The target is the BYS1 domain protein from leotiomyceta: MRFFLQTLVALATSVSATGIAVILNNSPRPIYVWSVGASIGPRRDIKAGGIYWEEMRRDDMTGGVAIKVTKSADGLYSGAPQQVFAYNLDGATVWYDLSTVFGEPFAGYRLEVVGDHGGTILWPNGTHPGGSQVKTAPSEGNVFFSIDPRA

The starting binder is a nanobody, numbered sequentially along its chain: DVQLVESGGGLVQPGGSLRLSCAASGFTISDNDMGWFRQAPGKEREFIGAIKAKDGRTFYAVSEKGRFTISRDNSKNTLYLQMNSLRPEDTAVYYCAAEIDDDDDYINDWYWGQGTLVTVSS

Predicted complex (target, then binder):
Amino acid sequence: MRFFLQTLVALATSVSATGIAVILNNSPRPIYVWSVGASIGPRRDIKAGGIYWEEMRRDDMTGGVAIKVTKSADGLYSGAPQQVFAYNLDGATVWYDLSTVFGEPFAGYRLEVVGDHGGTILWPNGTHPGGSQVKTAPSEGNVFFSIDPRA
Amino acid sequence: DVQLVESGGGLVQPGGSLRLSCAASGFTISDNDMGWFRQAPGKEREFIGAIKAKDGRTFYAVSEKGRFTISRDNSKNTLYLQMNSLRPEDTAVYYCAAEIDDDDDYINDWYWGQGTLVTVSS
């Protein structure tokens, strides 16, 4: 056991402690999701009531990852409004935020990001509420983004 | 046909324990991410936790208390939720779900069971 700690420990141990980024689609419609770092990941179609998740990662080129969400299947490439759920691993801390590009696709929804033992981002009307939307949490915890229609 | 059947719900006293089962058919649980959710009357569906197909790692929305544990038995194609130290606020319908990749290029379908009712009351 004690001798095991002498190898490339910094690389292996830090990776094993990283949490999950989760998107809960509680909307009545499908959403379309891309995980974007230096390259654009494959599109994932998340049905109403569905979940997207990924192990959080540090991108070697961009540092952070932007998970881009649209309401149309070709939305990333067609210039459709995008909800952007971004995170950046920085050692024991993950930084996360919400933003939009080309409009606010979930206007009228309640949007919430909760990091385990961390800060909460709340867009109660699905539109940018003003001020900084950046929060932090321990990187070993999970970060949950919920898309909920208002009652 | 994909099917998820939850069982093991019922009435339990506060402080008690309950193990829920989710019998899967039409797919192999070790190849697909799975999770547990619950919905109390008049409330939104709440994520409890999940198990990754790739490495069996579990993660929990409420894991701080250590009360709930997800496990699976691949030989029985069954997912479990062990719930300990139950409280009245745990009263809900509990759902099993699986993310199943179908043959469409970009579509991942989540399949839901019918749910099993857990009531925590003295």

All structures and effects on binding are computed estimates, untested by experiment.

## Variant 1

E99M+N108K+D109Q alters the binder's CDR3, where Asp109 forms a salt bridge with target Lys47 and Glu99 and Asn108 make only marginal contact. Following these replacements, the complex is predicted to be less stable, and the starting design remains the baseline. No reliable pose emerges, but losing the bridge and adding lysine near target Arg44 may both be unfavorable.

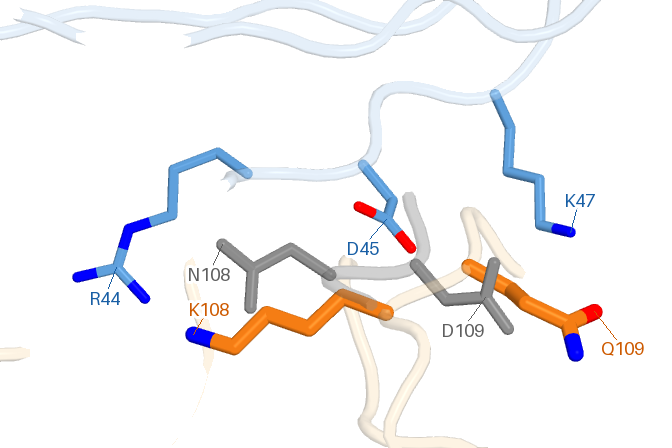
D109Q and N108K with target Arg44, Asp45 and Lys47; old side chains are gray, new ones orange and target residues blue. In every panel, a dashed line is a polar contact in that particular model; only those that persist from model to model count as bonds in the text.

## Variant 2

In I29F+K52L+N108F, binder Ile29 has no steady contact, Lys52 lies against target Trp53, and Asn108 grazes target Arg44 and Asp45. The variant yields a predicted affinity gain and becomes the baseline. Leu52 keeps the tryptophan contact, Phe108 rests on target Arg44, and binder Lys65 gains a salt bridge to target Asp116. Added nonpolar packing may help, although no replacement is isolated.

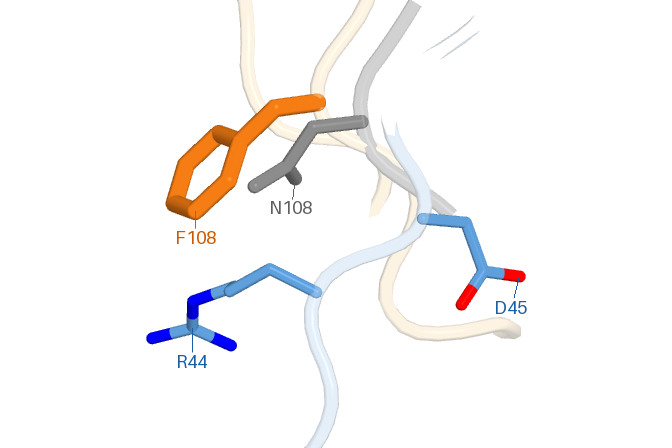
N108F with target Arg44 and Asp45.

## Variant 3

L52R+R57L+Y106W replaces Leu52 on target Trp53, Arg57, which pairs with target Glu55, and the lightly engaged Tyr106. Predicted binding is far worse than that of the baseline. The model cannot place the binder confidently; removing the salt bridge while putting charge beside the tryptophan is a plausible cause.

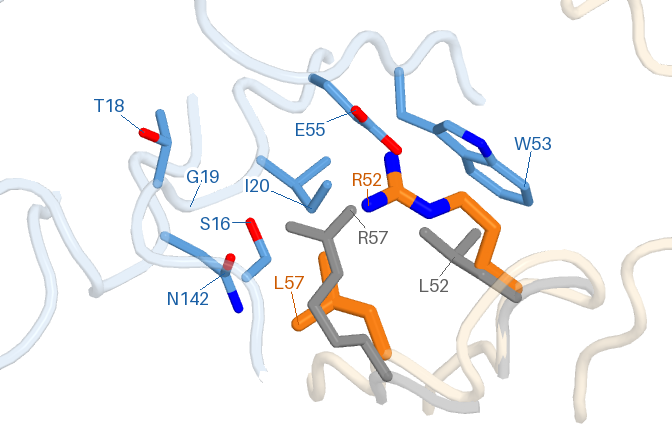
R57L and L52R laid onto the baseline pose, with target Ile20, Trp53 and Glu55.

## Variant 4

A50V+F59N changes two CDR2 residues: Ala50, without steady contact, and Phe59, which covers target Ile20, Val22, Ile51, Trp53 and Phe144. The prediction is greatly weakened binding relative to the baseline. No dependable pose results, possibly because a small polar asparagine cannot cover this hydrophobic patch.

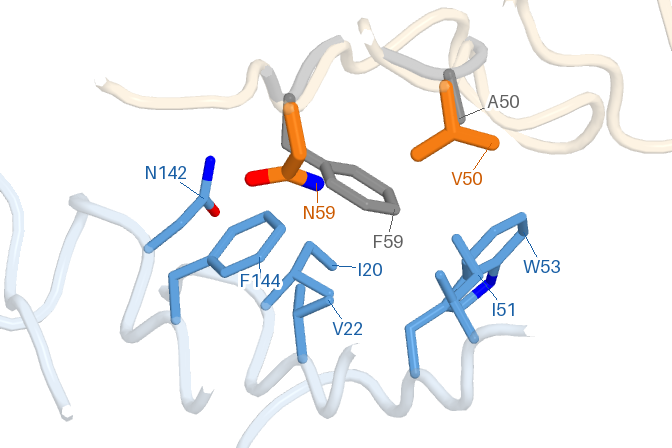
F59N and A50V laid onto the baseline pose, with target Ile20, Val22, Trp53 and Phe144.

## Variant 5

I107N+W110F replaces Ile107, against target Asp45, and Trp110, against target Ile51. With this pair, the binder is expected to bind more tightly, and both are carried forward. Phe110 reaches target Ile51 and Trp53, while Asn107 only brushes the aspartate. Binder Phe108 gains a backbone hydrogen bond with target Asp45 and contacts with target Ile46 and Ile51, suggesting that CDR3 seats better.

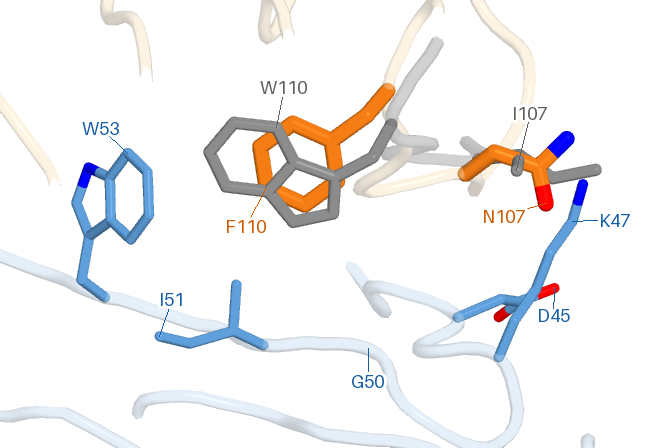
W110F and I107N with target Asp45, Ile51 and Trp53.

## Variant 6

A50R+D105N affects Ala50, now touching target Trp53, and Asp105, at the fringe of target Arg44. Following these replacements, the modeled complex is far less stable. Its pose is uncertain, but arginine is probably too bulky for the space beside the tryptophan.

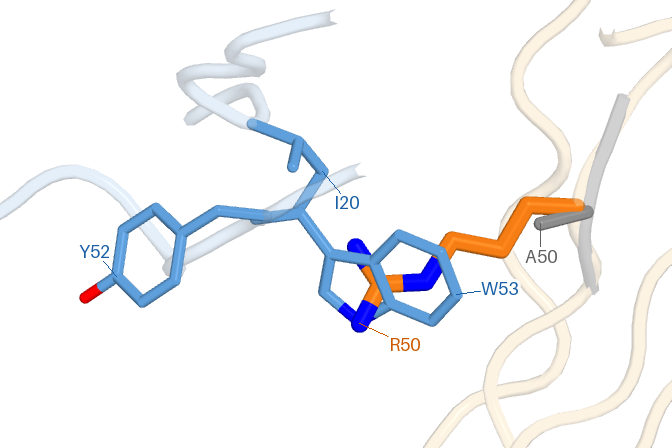
A50R laid onto the baseline pose, with target Ile20, Tyr52 and Trp53.

## Variant 7

F59Y+D105T+F108I alters Phe59 on the hydrophobic patch, peripheral Asp105, and Phe108, which contacts target Ile46, Ile51, Tyr52 and Trp53. The variant shows a large predicted affinity loss. Without a reliable pose, the cause is uncertain; a hydroxyl in the nonpolar patch and the lost ring at 108 are both candidates.

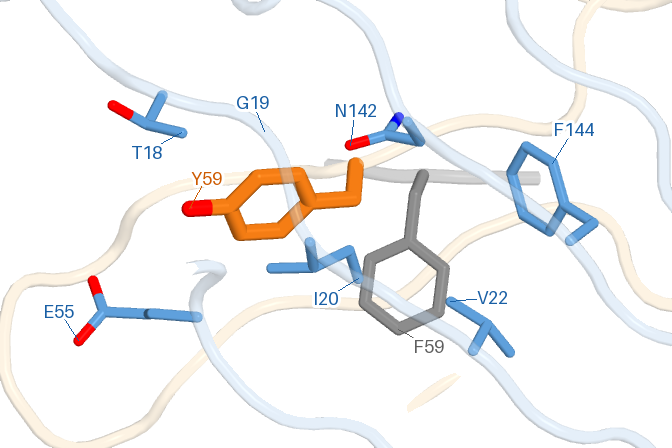
F59Y with target Ile20, Val22 and Phe144.

## Variant 8

L52F+F108I combines the same replacement of Phe108 with one of Leu52, which touches target Ile20 and Trp53. Computed binding is worse than that of the baseline. Phe52 retains both contacts. Ile108 keeps the backbone hydrogen bond but packs only against target Arg44, so lost hydrophobic coverage is the likelier cause.

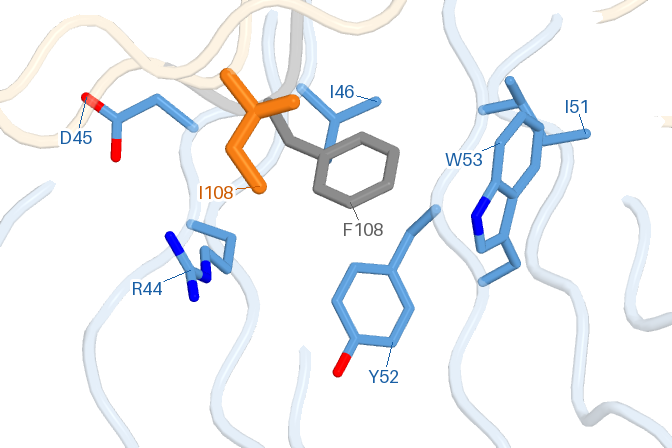
F108I with target Arg44, Ile46, Ile51, Tyr52 and Trp53.

## Variant 9

L52D+E99L+F108S changes the same two packing residues and Glu99, which has no steady partner. Binding is predicted to weaken sharply relative to the baseline. No pose is well defined, consistent with aspartate and serine being poor partners for nonpolar surfaces.

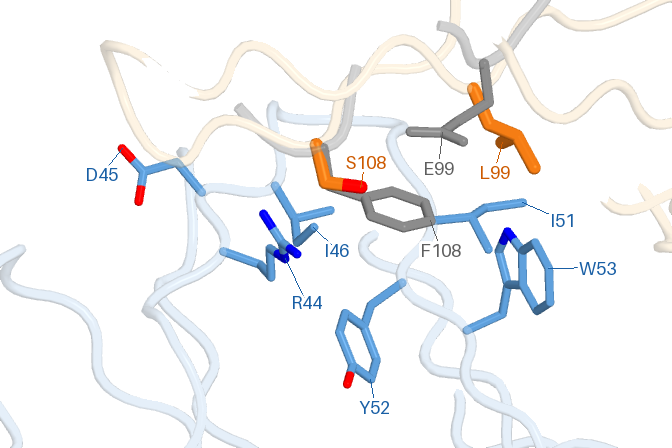
F108S and E99L with target Ile46, Ile51, Tyr52 and Trp53.

## Variant 10

R57K+Y106D replaces Arg57, bonded to target Glu55 and the Thr18 backbone, and Tyr106, which lies along target Arg43 and shares a backbone hydrogen bond with target Asp45. With these replacements, the modeled binder binds much less tightly. The pose shifts, and Lys57 preserves both polar bonds while Asp106 largely disengages. Losing the ring and placing an acid near target Asp45 probably account for the decline.

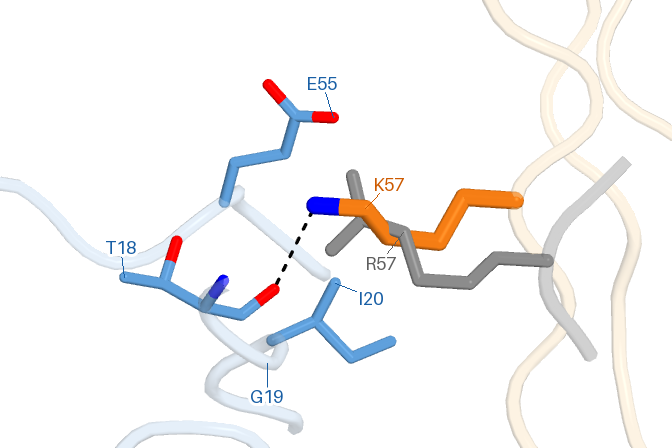
R57K with target Thr18, Ile20 and Glu55.

## Variant 11

A50L+D101Y enlarges Ala50, on target Trp53, and replaces Asp101, which forms a salt bridge with target Arg44. Following this change, the complex is computed to be less stable. Leu50 still meets the tryptophan, but Tyr101 finds no steady partner, the pose moves, and binder Tyr106 loses its backbone bond. Either crowding or the missing bridge could be responsible.

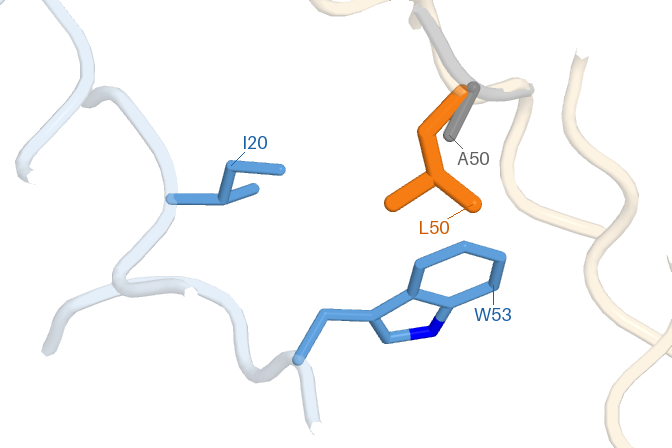
A50L with target Ile20 and Trp53, the baseline binder laid onto the new pose.

## Variant 12

D55N+R57K+D103E involves two neighbors of target Glu55, the like-charged Asp55 and the salt-bridged Arg57, plus Asp103, which lacks steady contact. The variant brings a predicted affinity gain and becomes the baseline. Asn55 hydrogen-bonds to the glutamate, Lys57 maintains the bridge, and Glu103 stays unengaged. Relief of charge repulsion is a likely explanation.

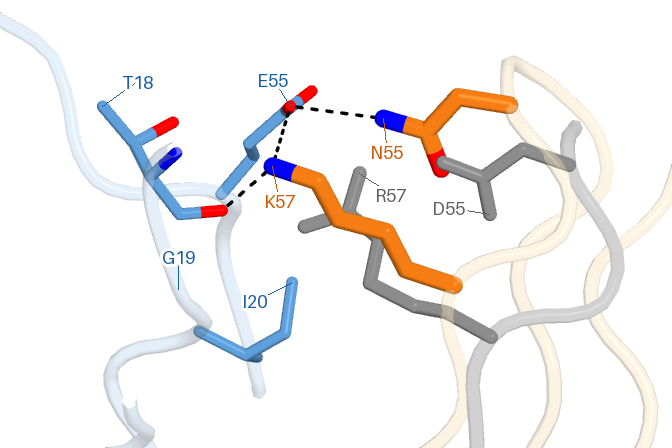
R57K and D55N with target Thr18, Ile20 and Glu55.

## Variant 13

N107T+F108N+F110L changes Asn107, loosely touching target Asp45, and both phenylalanines on target Ile51 and Trp53. Predicted binding falls below that of the baseline. Thr107 remains marginal, Asn108 hydrogen-bonds to target Arg44, and Leu110 has no lasting contact. The new bond apparently cannot compensate for the lost aromatic packing.

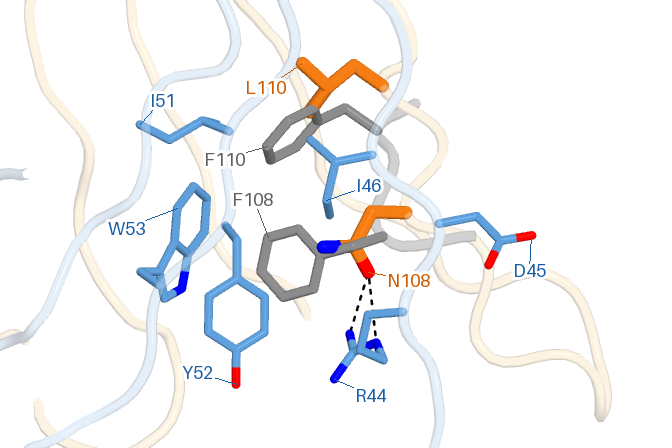
F108N and F110L with target Arg44, Ile51 and Trp53.

## Variant 14

E99A+I100V shortens two CDR3 residues, neither in steady contact with the target. The prediction is greatly improved binding, and the variant becomes the baseline. The pose shifts, bringing binder Ala99 and Phe37 against target Trp53, and binder Phe47 against target Ile20. Removing a large charged side chain may let this hydrophobic face settle closer, although a contribution from the still unengaged Val100 cannot be excluded.

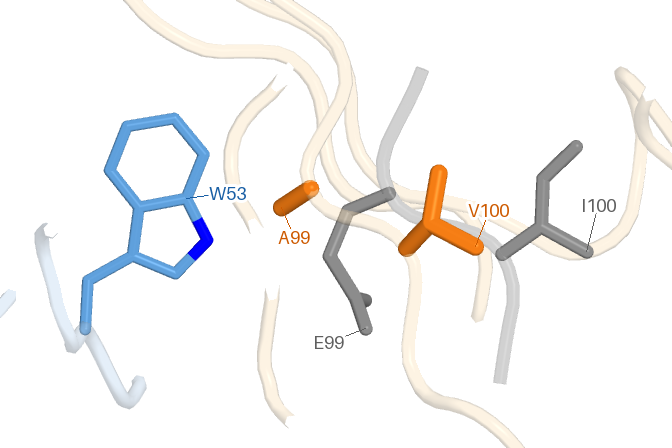
E99A and I100V with target Trp53.

## Variant 15

D101I+N107I+F110W replaces Asp101, paired with target Arg44, the marginal Asn107, and Phe110, on target Ile51 and Trp53. With these replacements, the binder is predicted to bind less tightly. The salt bridge disappears, Trp110 touches only target Trp53, and binder Phe37 and Phe47 leave that residue as the pose shifts. The lost charge pair and larger ring may both contribute.

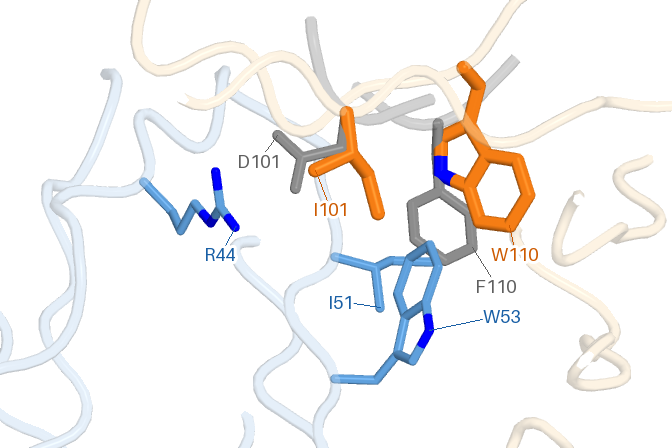
F110W and D101I with target Arg44, Ile51 and Trp53.

## Variant 16

F59L+Y106H+F108L changes Phe59, now on target Thr18, Gly19, Ile20 and Glu55, and the two rings flanking target Asp45, Tyr106 and Phe108. Following these replacements, the predicted complex is much less stable. Leu59 finds hydrophobic contacts and His106 keeps its backbone bond, but Leu108 loses its own and retains only target Tyr52. A weakened CDR3 anchor is the probable reason.

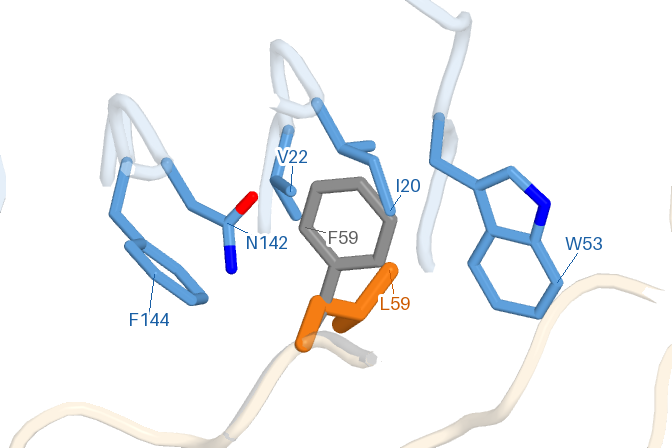
F59L with target Ile20, Val22, Trp53 and Phe144, the baseline binder laid onto the new pose.

## Variant 17

K57R+N107T+F108D replaces Lys57, paired with target Glu55, the marginal Asn107, and Phe108, spanning target Arg44, Ile46, Ile51 and Tyr52. The variant incurs a large predicted affinity loss. In an altered pose, Arg57 bonds to the target backbone without the salt bridge, Thr107 grazes target Lys47, and Asp108 disengages. Since earlier baselines accommodate Arg57, the acid at 108 is the stronger suspect.

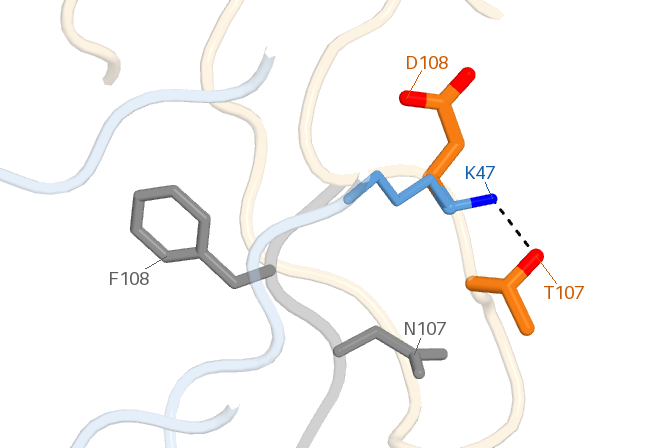
F108D and N107T with target Lys47, the baseline binder laid onto the new pose.

## Final design and target preferences

Variant 14 is the best design overall, with far better predicted binding than the start. It carries I29F+K52L+D55N+R57K+E99A+I100V+D103E+I107N+N108F+W110F.

Its sequence is: DVQLVESGGGLVQPGGSLRLSCAASGFTFSDNDMGWFRQAPGKEREFIGAILAKNGKTFYAVSEKGRFTISRDNSKNTLYLQMNSLRPEDTAVYYCAAAVDDEDDYNFDFYWGQGTLVTVSS

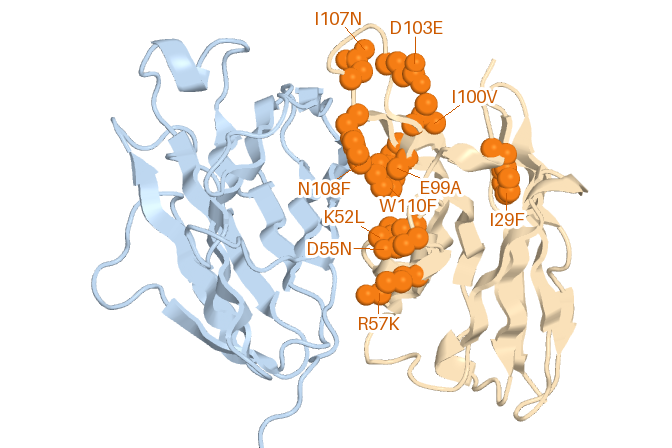
The final complex, with the target pale blue, the binder pale orange and side chains that differ from the start as orange spheres.

The predictions favor a largely hydrophobic binder face around target Ile20, Ile51 and Trp53, built from phenylalanines at 37, 47, 59, 108 and 110, with small alanines at 50 and 99. Binder Tyr106 and Phe108 anchor CDR3 through ring packing and backbone hydrogen bonds to target Asp45. Around this core, complementary polar residues are preferred: Asp101 for target Arg44, Asp109 for target Lys47, and neutral Asn55 with a basic residue at 57 for target Glu55.

The predictions disfavor removing the ring at 108, replacing Phe59 or Tyr106, enlarging Ala50, putting charge at 52, and breaking the salt bridges. Because every variant combines replacements, these preferences are inferences, best supported at 108, where every departure from phenylalanine accompanies weaker predicted binding.